Designing a nanobody against ribosomal RNA large subunit methyltransferase E

How does a binder grip a surface made mostly of loops, where charged side chains stand among glycines, prolines and alanines? The small residues offer little to pack against, and the charges are costly to take out of water unless they find partners. This is the problem that a site on ribosomal RNA large subunit methyltransferase E, from Jannaschia sp., poses for a 115-residue nanobody.

Target sequence: MVKKTSGRGQRDLKVKVKTARGRKLSSTRWLERQLNDPYVAAARRDGYRGRAAYKIIDLDDKYRFLVPGARVVDLGCAPGGWCQVAVKRVNALGEKSGKAVGRIIGLDLQEMEPIAGCELHQLDFMEDDADLKVKDWLGGRADVVMSDMAASASGHKQTDHMRIMALCEAAAELAFDVLEPGGTFVAKVLAGGAEGTLQRLLKQRFKKVANVKPGASRADSSEKFVVATGFRGRDEA

Starting nanobody: QLQLVESGGGLVQAGGSMRLSCAASRNIDDLYMGWHRQAPGKQRELVAKIYDRSTEYADSVKGRFTISRDNTKNTVYLQMNSLKVEDTAVYYCAAKPTGGVWDYWGQGTQVTVSS

Structure prediction before any mutation:
Amino acid sequence: MVKKTSGRGQRDLKVKVKTARGRKLSSTRWLERQLNDPYVAAARRDGYRGRAAYKIIDLDDKYRFLVPGARVVDLGCAPGGWCQVAVKRVNALGEKSGKAVGRIIGLDLQEMEPIAGCELHQLDFMEDDADLKVKDWLGGRADVVMSDMAASASGHKQTDHMRIMALCEAAAELAFDVLEPGGTFVAKVLAGGAEGTLQRLLKQRFKKVANVKPGASRADSSEKFVVATGFRGRDEA
Amino acid sequence: QLQLVESGGGLVQAGGSMRLSCAASRNIDDLYMGWHRQAPGKQRELVAKIYDRSTEYADSVKGRFTISRDNTKNTVYLQMNSLKVEDTAVYYCAAKPTGGVWDYWGQGTQVTVSS
């Protein structure tokens, strides 16, 4: 029976397989799950670069942050599924006549195939001047900073949790530097105990912070997303 | 659905002060609010904007103008001090939703600074 589940939608992380070809039973089950995944099938039909596209669709359907004219930064964007969704929703190609035209900057360490309507850059967003480059490319501040980054899975829940939380914290720091007041930050987190510090930091800097597991996430995944809206901006009187 | 009505404009001598008000027809707590101005023959420019407690000003008015808001009255203010002849313009109150563009505009109020 094919299970309709939400799953991991970020760039293909190499999941450590406990046994390789010599214990074919687990690899056969993995292959069957991939072949029968309705989100993988939907991504192929819809032209998305992976099932991760449906995660941002779920989040945006609920929180409505990808609007025509929005200026968007996608951190760790490869292979580009979230960018593909954003192109349509922010009107980056100008196809929605009479609506504002948005902009999308995608950053990744990996080389990526081009996406019409996106400005893709091979860049480490943790470099000291990343915020200046992003603002220069956007022509101002961002309305949305979003990240579906993941670390290579180690198979140890606490180690993977800490790696993801470190990436999310770095993404949040960049967001504090580039977001327009009122803007939105969206990032992947894993459940595991360290997310409380991030939650408190985000609540200081944003009017509202929610934790969401999108319908497109796989049931066997501990991934969640933080959605922080209403960026307070700088602390001036 | 959102209406913005400016008031407080008029004639003032250079060096003087004036306060503009913008009354909103509904709650503005979650909106970016701003003042723009358009001088004769020039393009409209942002003068000041405010979201929550975050304020920003055009370089030409920094230190002279102060934007503020009273959410209990759904009103935004622009206090203009040390006025110069080049501040002469129609001043517009505007609002934008988060992530969007300036979609809501008032009718404007004329400010004239005489030498």

Numbering runs sequentially along each chain and follows no antibody scheme. Every structure here is computed, and every effect comes from comparing predicted interfaces, with nothing measured.

At the start, binder D29, D30 and D52 gather around target K207, and binder Y32, Y51 and S54 lie against target P181. Binder K49 and E56 form salt bridges with target E180 and R141, respectively. Each mutant is made from the template, meaning the best nanobody so far, and replaces it only by improving on it.

1. Would G100P leave the nanobody binding any differently from the starting template? Yes, it is predicted to bind more strongly. In CDR3, glycine only grazes target V67, whereas proline rests against target G69 and A70, although binder T98 loses its packing with target G182. The added contact or a stiffer loop may account for the gain. G100P joins the template.

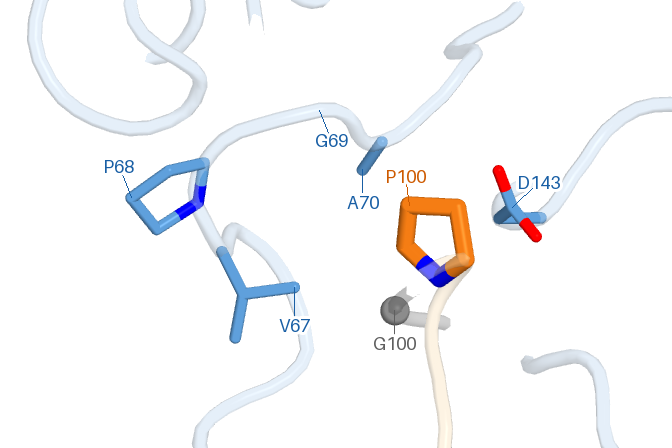
G100P, with the old residue in gray, the new one in orange, and target V67, P68, G69, A70 and D143 in blue. The close-ups each come from a single predicted structure, whose polar contacts are dashed; the text follows the consensus of the predictions, so the two can differ.

2. Does Y51H reduce affinity for the target? Yes, predicted affinity falls sharply. This CDR2 tyrosine spans target P181, G182, K207 and G230, and with histidine the nanobody cannot be placed reliably. The smaller, more polar ring probably fails to cover that patch.

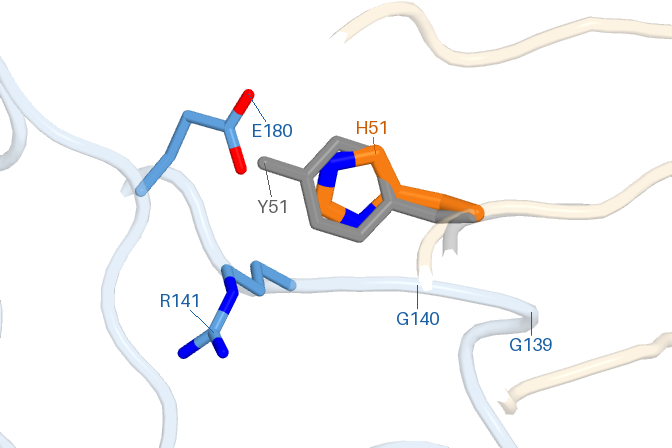
Y51H, with the old binder laid onto the new pose and target G139, G140, R141 and E180 drawn.

3. Is it true or false that R53T makes a weaker binder? False; modelled binding barely shifts. The CDR2 arginine has no steady partner, and threonine just brushes target D235. Binder S54 gains a hydrogen bond to the backbone of target R232, while binder P100 slips off target A70. The long side chain appears dispensable, but the template keeps it.

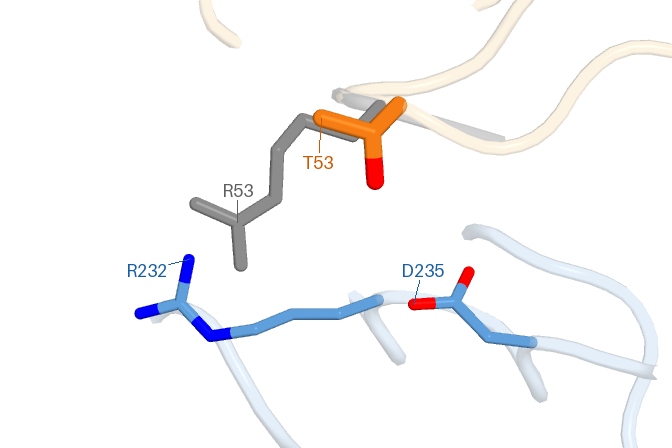
R53T beside target R232 and D235.

4. Does Y32F do anything to binding at all? Yes, it greatly weakens predicted binding. The CDR1 tyrosine lies against target E180 and P181 and hydrogen-bonds to E180, while the mutant yields no trustworthy complex. Phenylalanine lacks only the hydroxyl, so a bulky, wholly nonpolar ring may be a poor neighbour for that carboxylate.

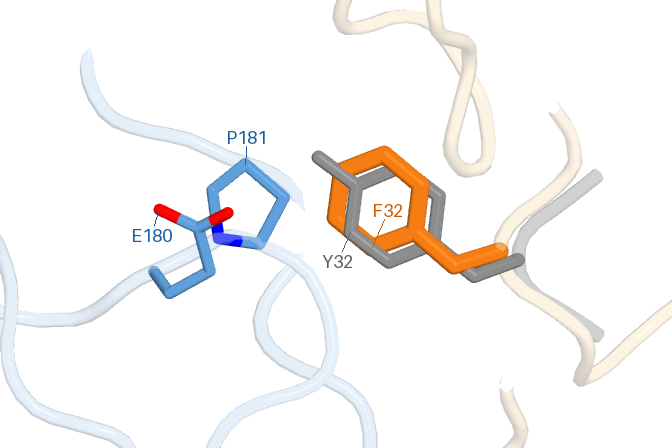
Y32F with target E180 and P181.

5. Would T98N bind any differently from the template? No, the prediction is essentially the same. Threonine at this CDR3 position skims target V67, and asparagine skims target R64 and V67. Neither polar side chain is closely engaged, which may be why the exchange matters so little.

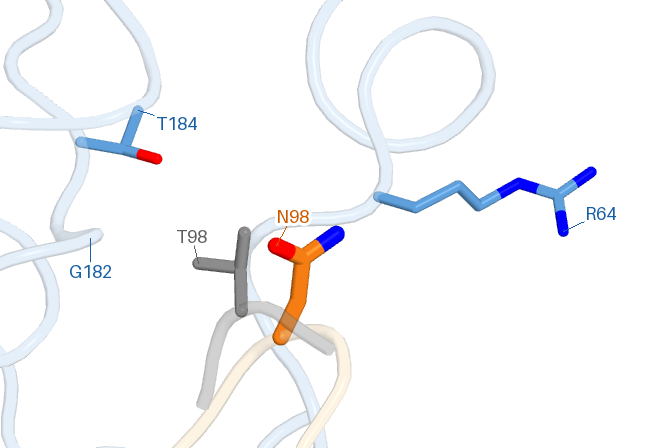
T98N with target R64, G182 and T184.

6. Does Y32T reduce the nanobody's affinity? No, computed affinity increases. Threonine gives up the tyrosine's hydrogen bond to target E180 and its packing, leaving only a light touch on target P181. The contacts do not explain the gain, but losing that bond cannot alone explain Y32F. Perhaps a small polar residue leaves target E180 better hydrated than either ring does. Y32T is carried forward with G100P.

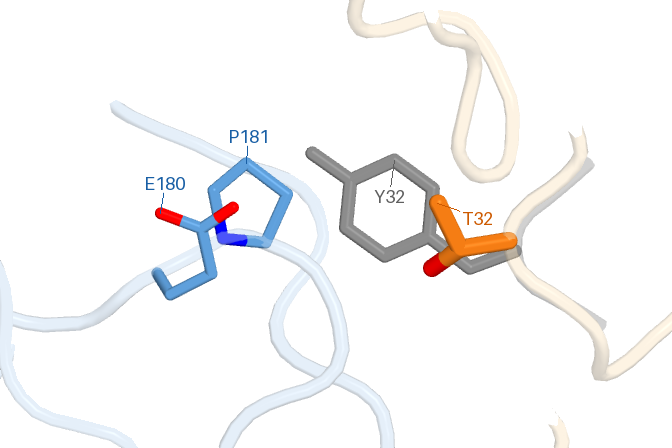
Y32T with target E180 and P181.

7. Is it true or false that D52Y makes a weaker binder? True, it is predicted to be far weaker. The CDR2 aspartate sits against target K207 and forms a salt bridge with target R232; with tyrosine, no dependable binding arrangement emerges. A compact acid suits a place between these basic residues, and lost charge, added bulk or both could be responsible.

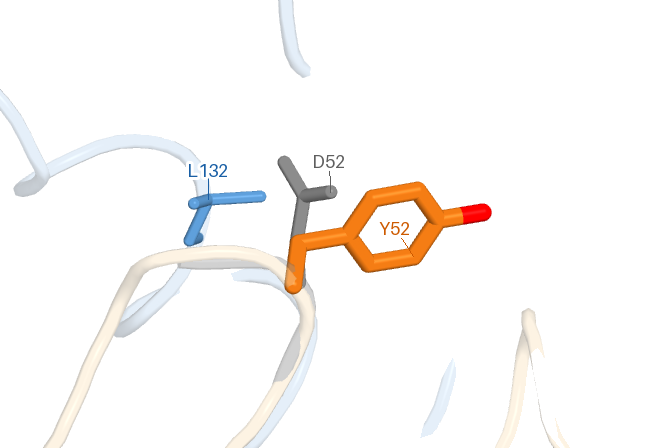
D52Y, with the old binder laid onto the new pose and target L132 drawn.

8. Does T32N do anything to binding? Not really, it is computed to be neutral. Asparagine turns threonine's faint contact with target P181 into a hydrogen bond to its backbone. Binder T98 also settles against target G182, and binder E56 moves away from target E180. However, binder R53 and R69 approach the like charges of target R232 and K207, possibly cancelling those benefits. T32 stays.

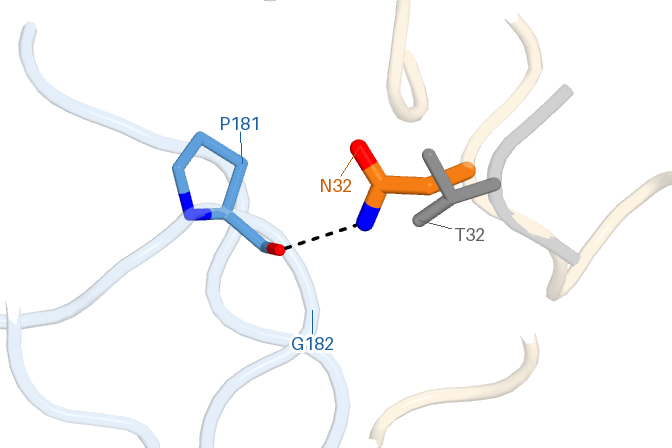
T32N beside target P181 and G182.

9. Would Y51W change how the nanobody binds? Yes, it is expected to bind much more weakly. Tryptophan keeps the tyrosine's partners and extends to target F231 and R232, but binder R69 nears target K207 and binder P100 loses contact with target D143. The larger ring may shift the whole nanobody unfavorably. Together with Y51H, this suggests a patch closely matched to tyrosine, where touching more residues need not mean a better fit.

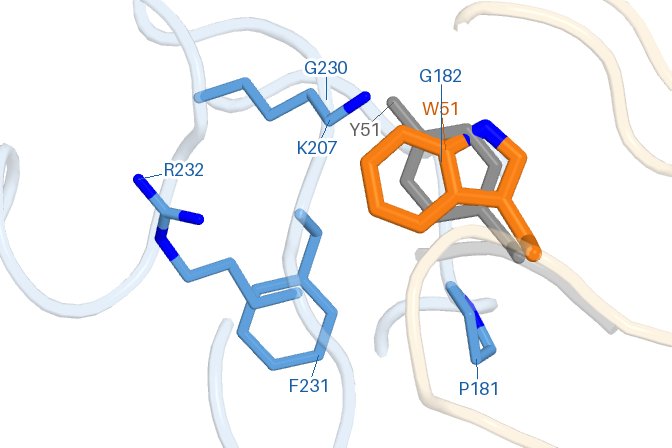
Y51W among target P181, G182, K207, G230, F231 and R232.

10. Does D29W lower affinity? Yes, modelled affinity decreases. The hydrogen bond from this CDR1 position to target K207 survives, since it uses the binder's backbone, but neighbouring D30 loses its salt bridge to that lysine and binder P100 leaves target D143. New bonds from binder R53 and S54 to target E236 do not make up the difference. Target K207 probably prefers an undisturbed acidic loop beside it.

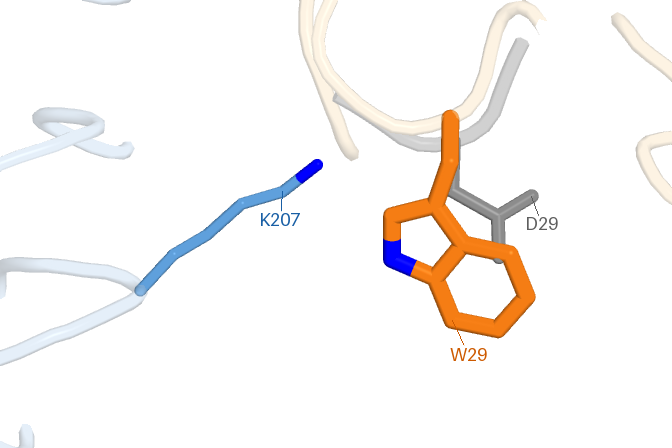
D29W beside target K207.

11. Is it true or false that P100Q weakens the binder? False; predicted binding hardly moves. Proline in this template rests on target G69, A70 and D143, whereas glutamine lies against target R71 and D143 and hydrogen-bonds to the latter. Salt bridges from binder D30 to target K207 and from binder E56 to target R141 disappear, perhaps offsetting the new bond.

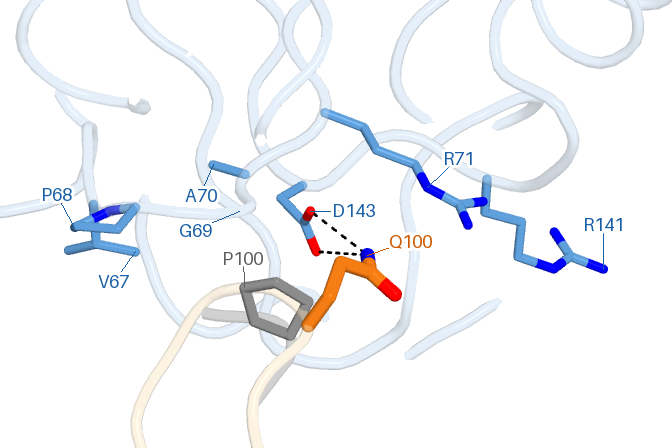
P100Q with target V67 through R71, R141 and D143.

12. Does the reversion P100G affect binding at all? Not really, the prediction is neutral. Glycine trades proline's packing for glancing contacts with target V67 and P68. Elsewhere, binder S54 and T55 gain hydrogen bonds to the target's R234 backbone and E236, while binder E56 loses its salt bridge. Proline stays, but its earlier advantage seems to depend on context, since the template now carries T32.

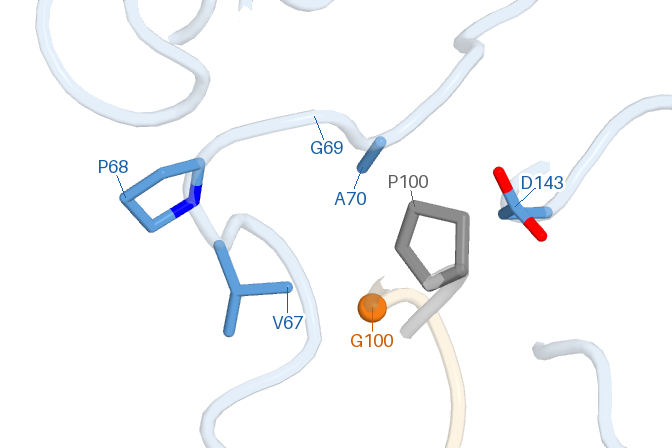
P100G with target V67 through A70 and D143.

13. Would S54I bind any differently from the template? Yes, it is modelled to bind more weakly. The CDR2 serine nestles against target P181, while isoleucine leans on target R232 instead. A branched, nonpolar side chain may be too large for serine's place, and the new contact appears to be a poor substitute.

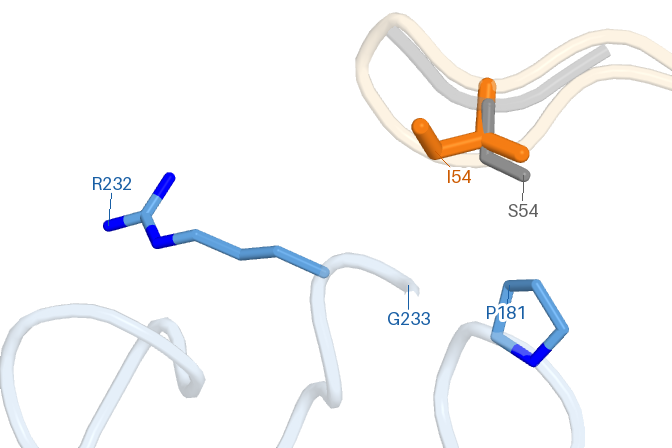
S54I with target P181, R232 and G233.

14. Does S54G reduce affinity? Yes, computed affinity drops steeply. Glycine removes the side chain at a position that meets target P181, and the mutant finds no convincing placement. Lost packing or a looser CDR2 could be the cause. With both larger and smaller residues faring worse, serine's size looks well suited here.

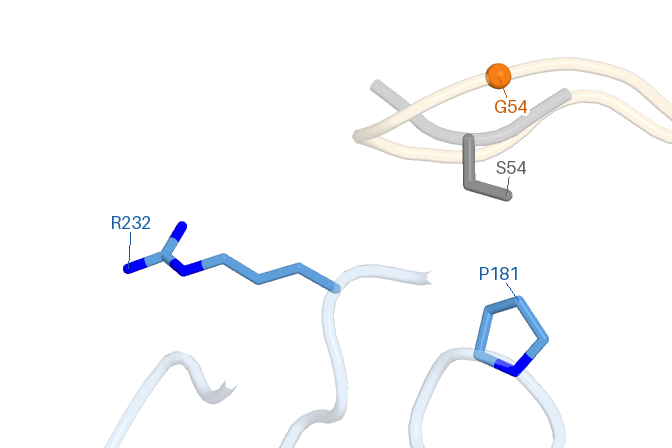
S54G with target P181 and R232.

15. Is it true or false that P97K makes a weaker binder? False, it is predicted to be slightly stronger. Neither residue at this CDR3 position makes steady contact with the target, so any effect is probably indirect. Binder K49 moves away from the like charge of target R141, and binder P100 lets go of target A70 and D143. Other mutants shed that same repulsion without improving, so the cause is unclear. P97K enters the template.

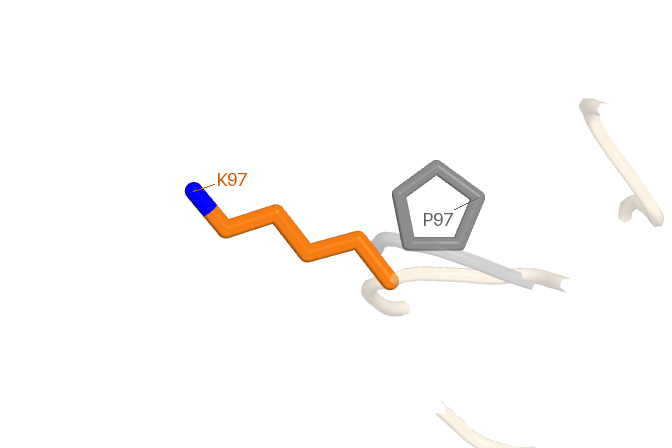
P97K, with no target residue close enough to be drawn.

16. Does P100R do anything to binding? Yes, it severely weakens predicted binding. Proline now rests on target G69, and with arginine the complex is too uncertain for its contacts to be read. Since glycine and glutamine are tolerated here on the previous template, losing proline is unlikely to be the whole reason. A long, positive side chain may be unwelcome near target R71.

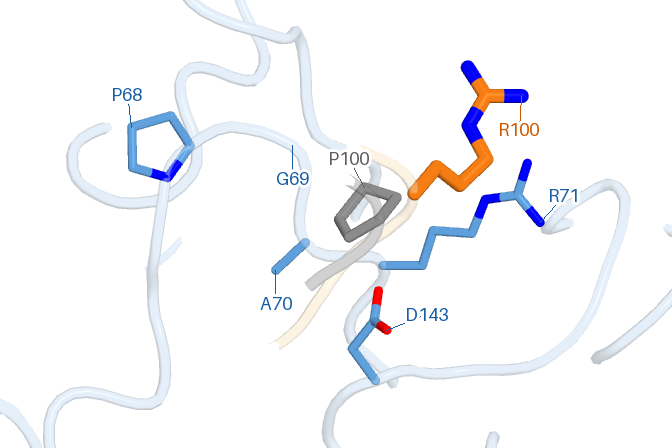
P100R with target P68 through R71 and D143.

The best design is mutant 15, which combines Y32T, P97K and G100P. It is predicted to bind far better than the starting nanobody, with moderate confidence in the modelled interface.

Final sequence: QLQLVESGGGLVQAGGSMRLSCAASRNIDDLTMGWHRQAPGKQRELVAKIYDRSTEYADSVKGRFTISRDNTKNTVYLQMNSLKVEDTAVYYCAAKKTGPVWDYWGQGTQVTVSS

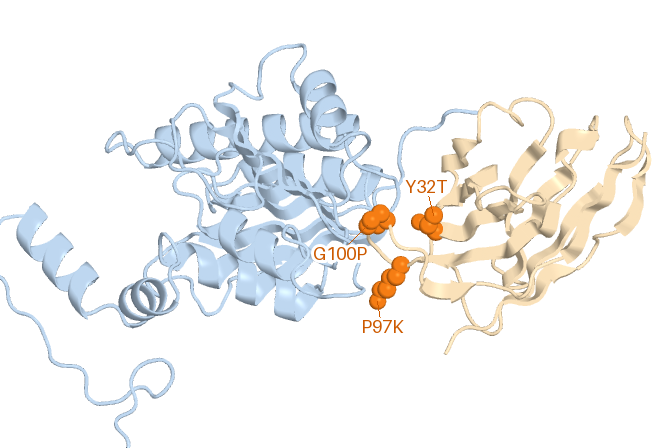
The whole final complex, with the target in pale blue, the binder in pale orange and the side chains from Y32T, P97K and G100P as orange spheres.

What does this target want from a binder? The predictions favor an interface centred on CDR2, with a tyrosine at binder position 51 lying across target P181, G182, K207, G230 and F231, an aspartate at 52 between target K207 and R232, and a serine at 54 against target P181. Polar pairings surround this core: binder D29 and D30 hold target K207 through a backbone hydrogen bond and a salt bridge, and binder K49 pairs with target E180, although D30 and K49 are not tested by mutation.

Away from the core, the predictions favor a small polar residue at binder position 32 and, slightly, lysine over proline at 97. Position 100 accepts proline, glycine or glutamine once T32 is present, and 53 and 98 tolerate the polar replacements tried. The changes to avoid are histidine or tryptophan at 51, bulky aromatics in place of the acids at 29 and 52, isoleucine or glycine at 54, phenylalanine at 32 and arginine at 100.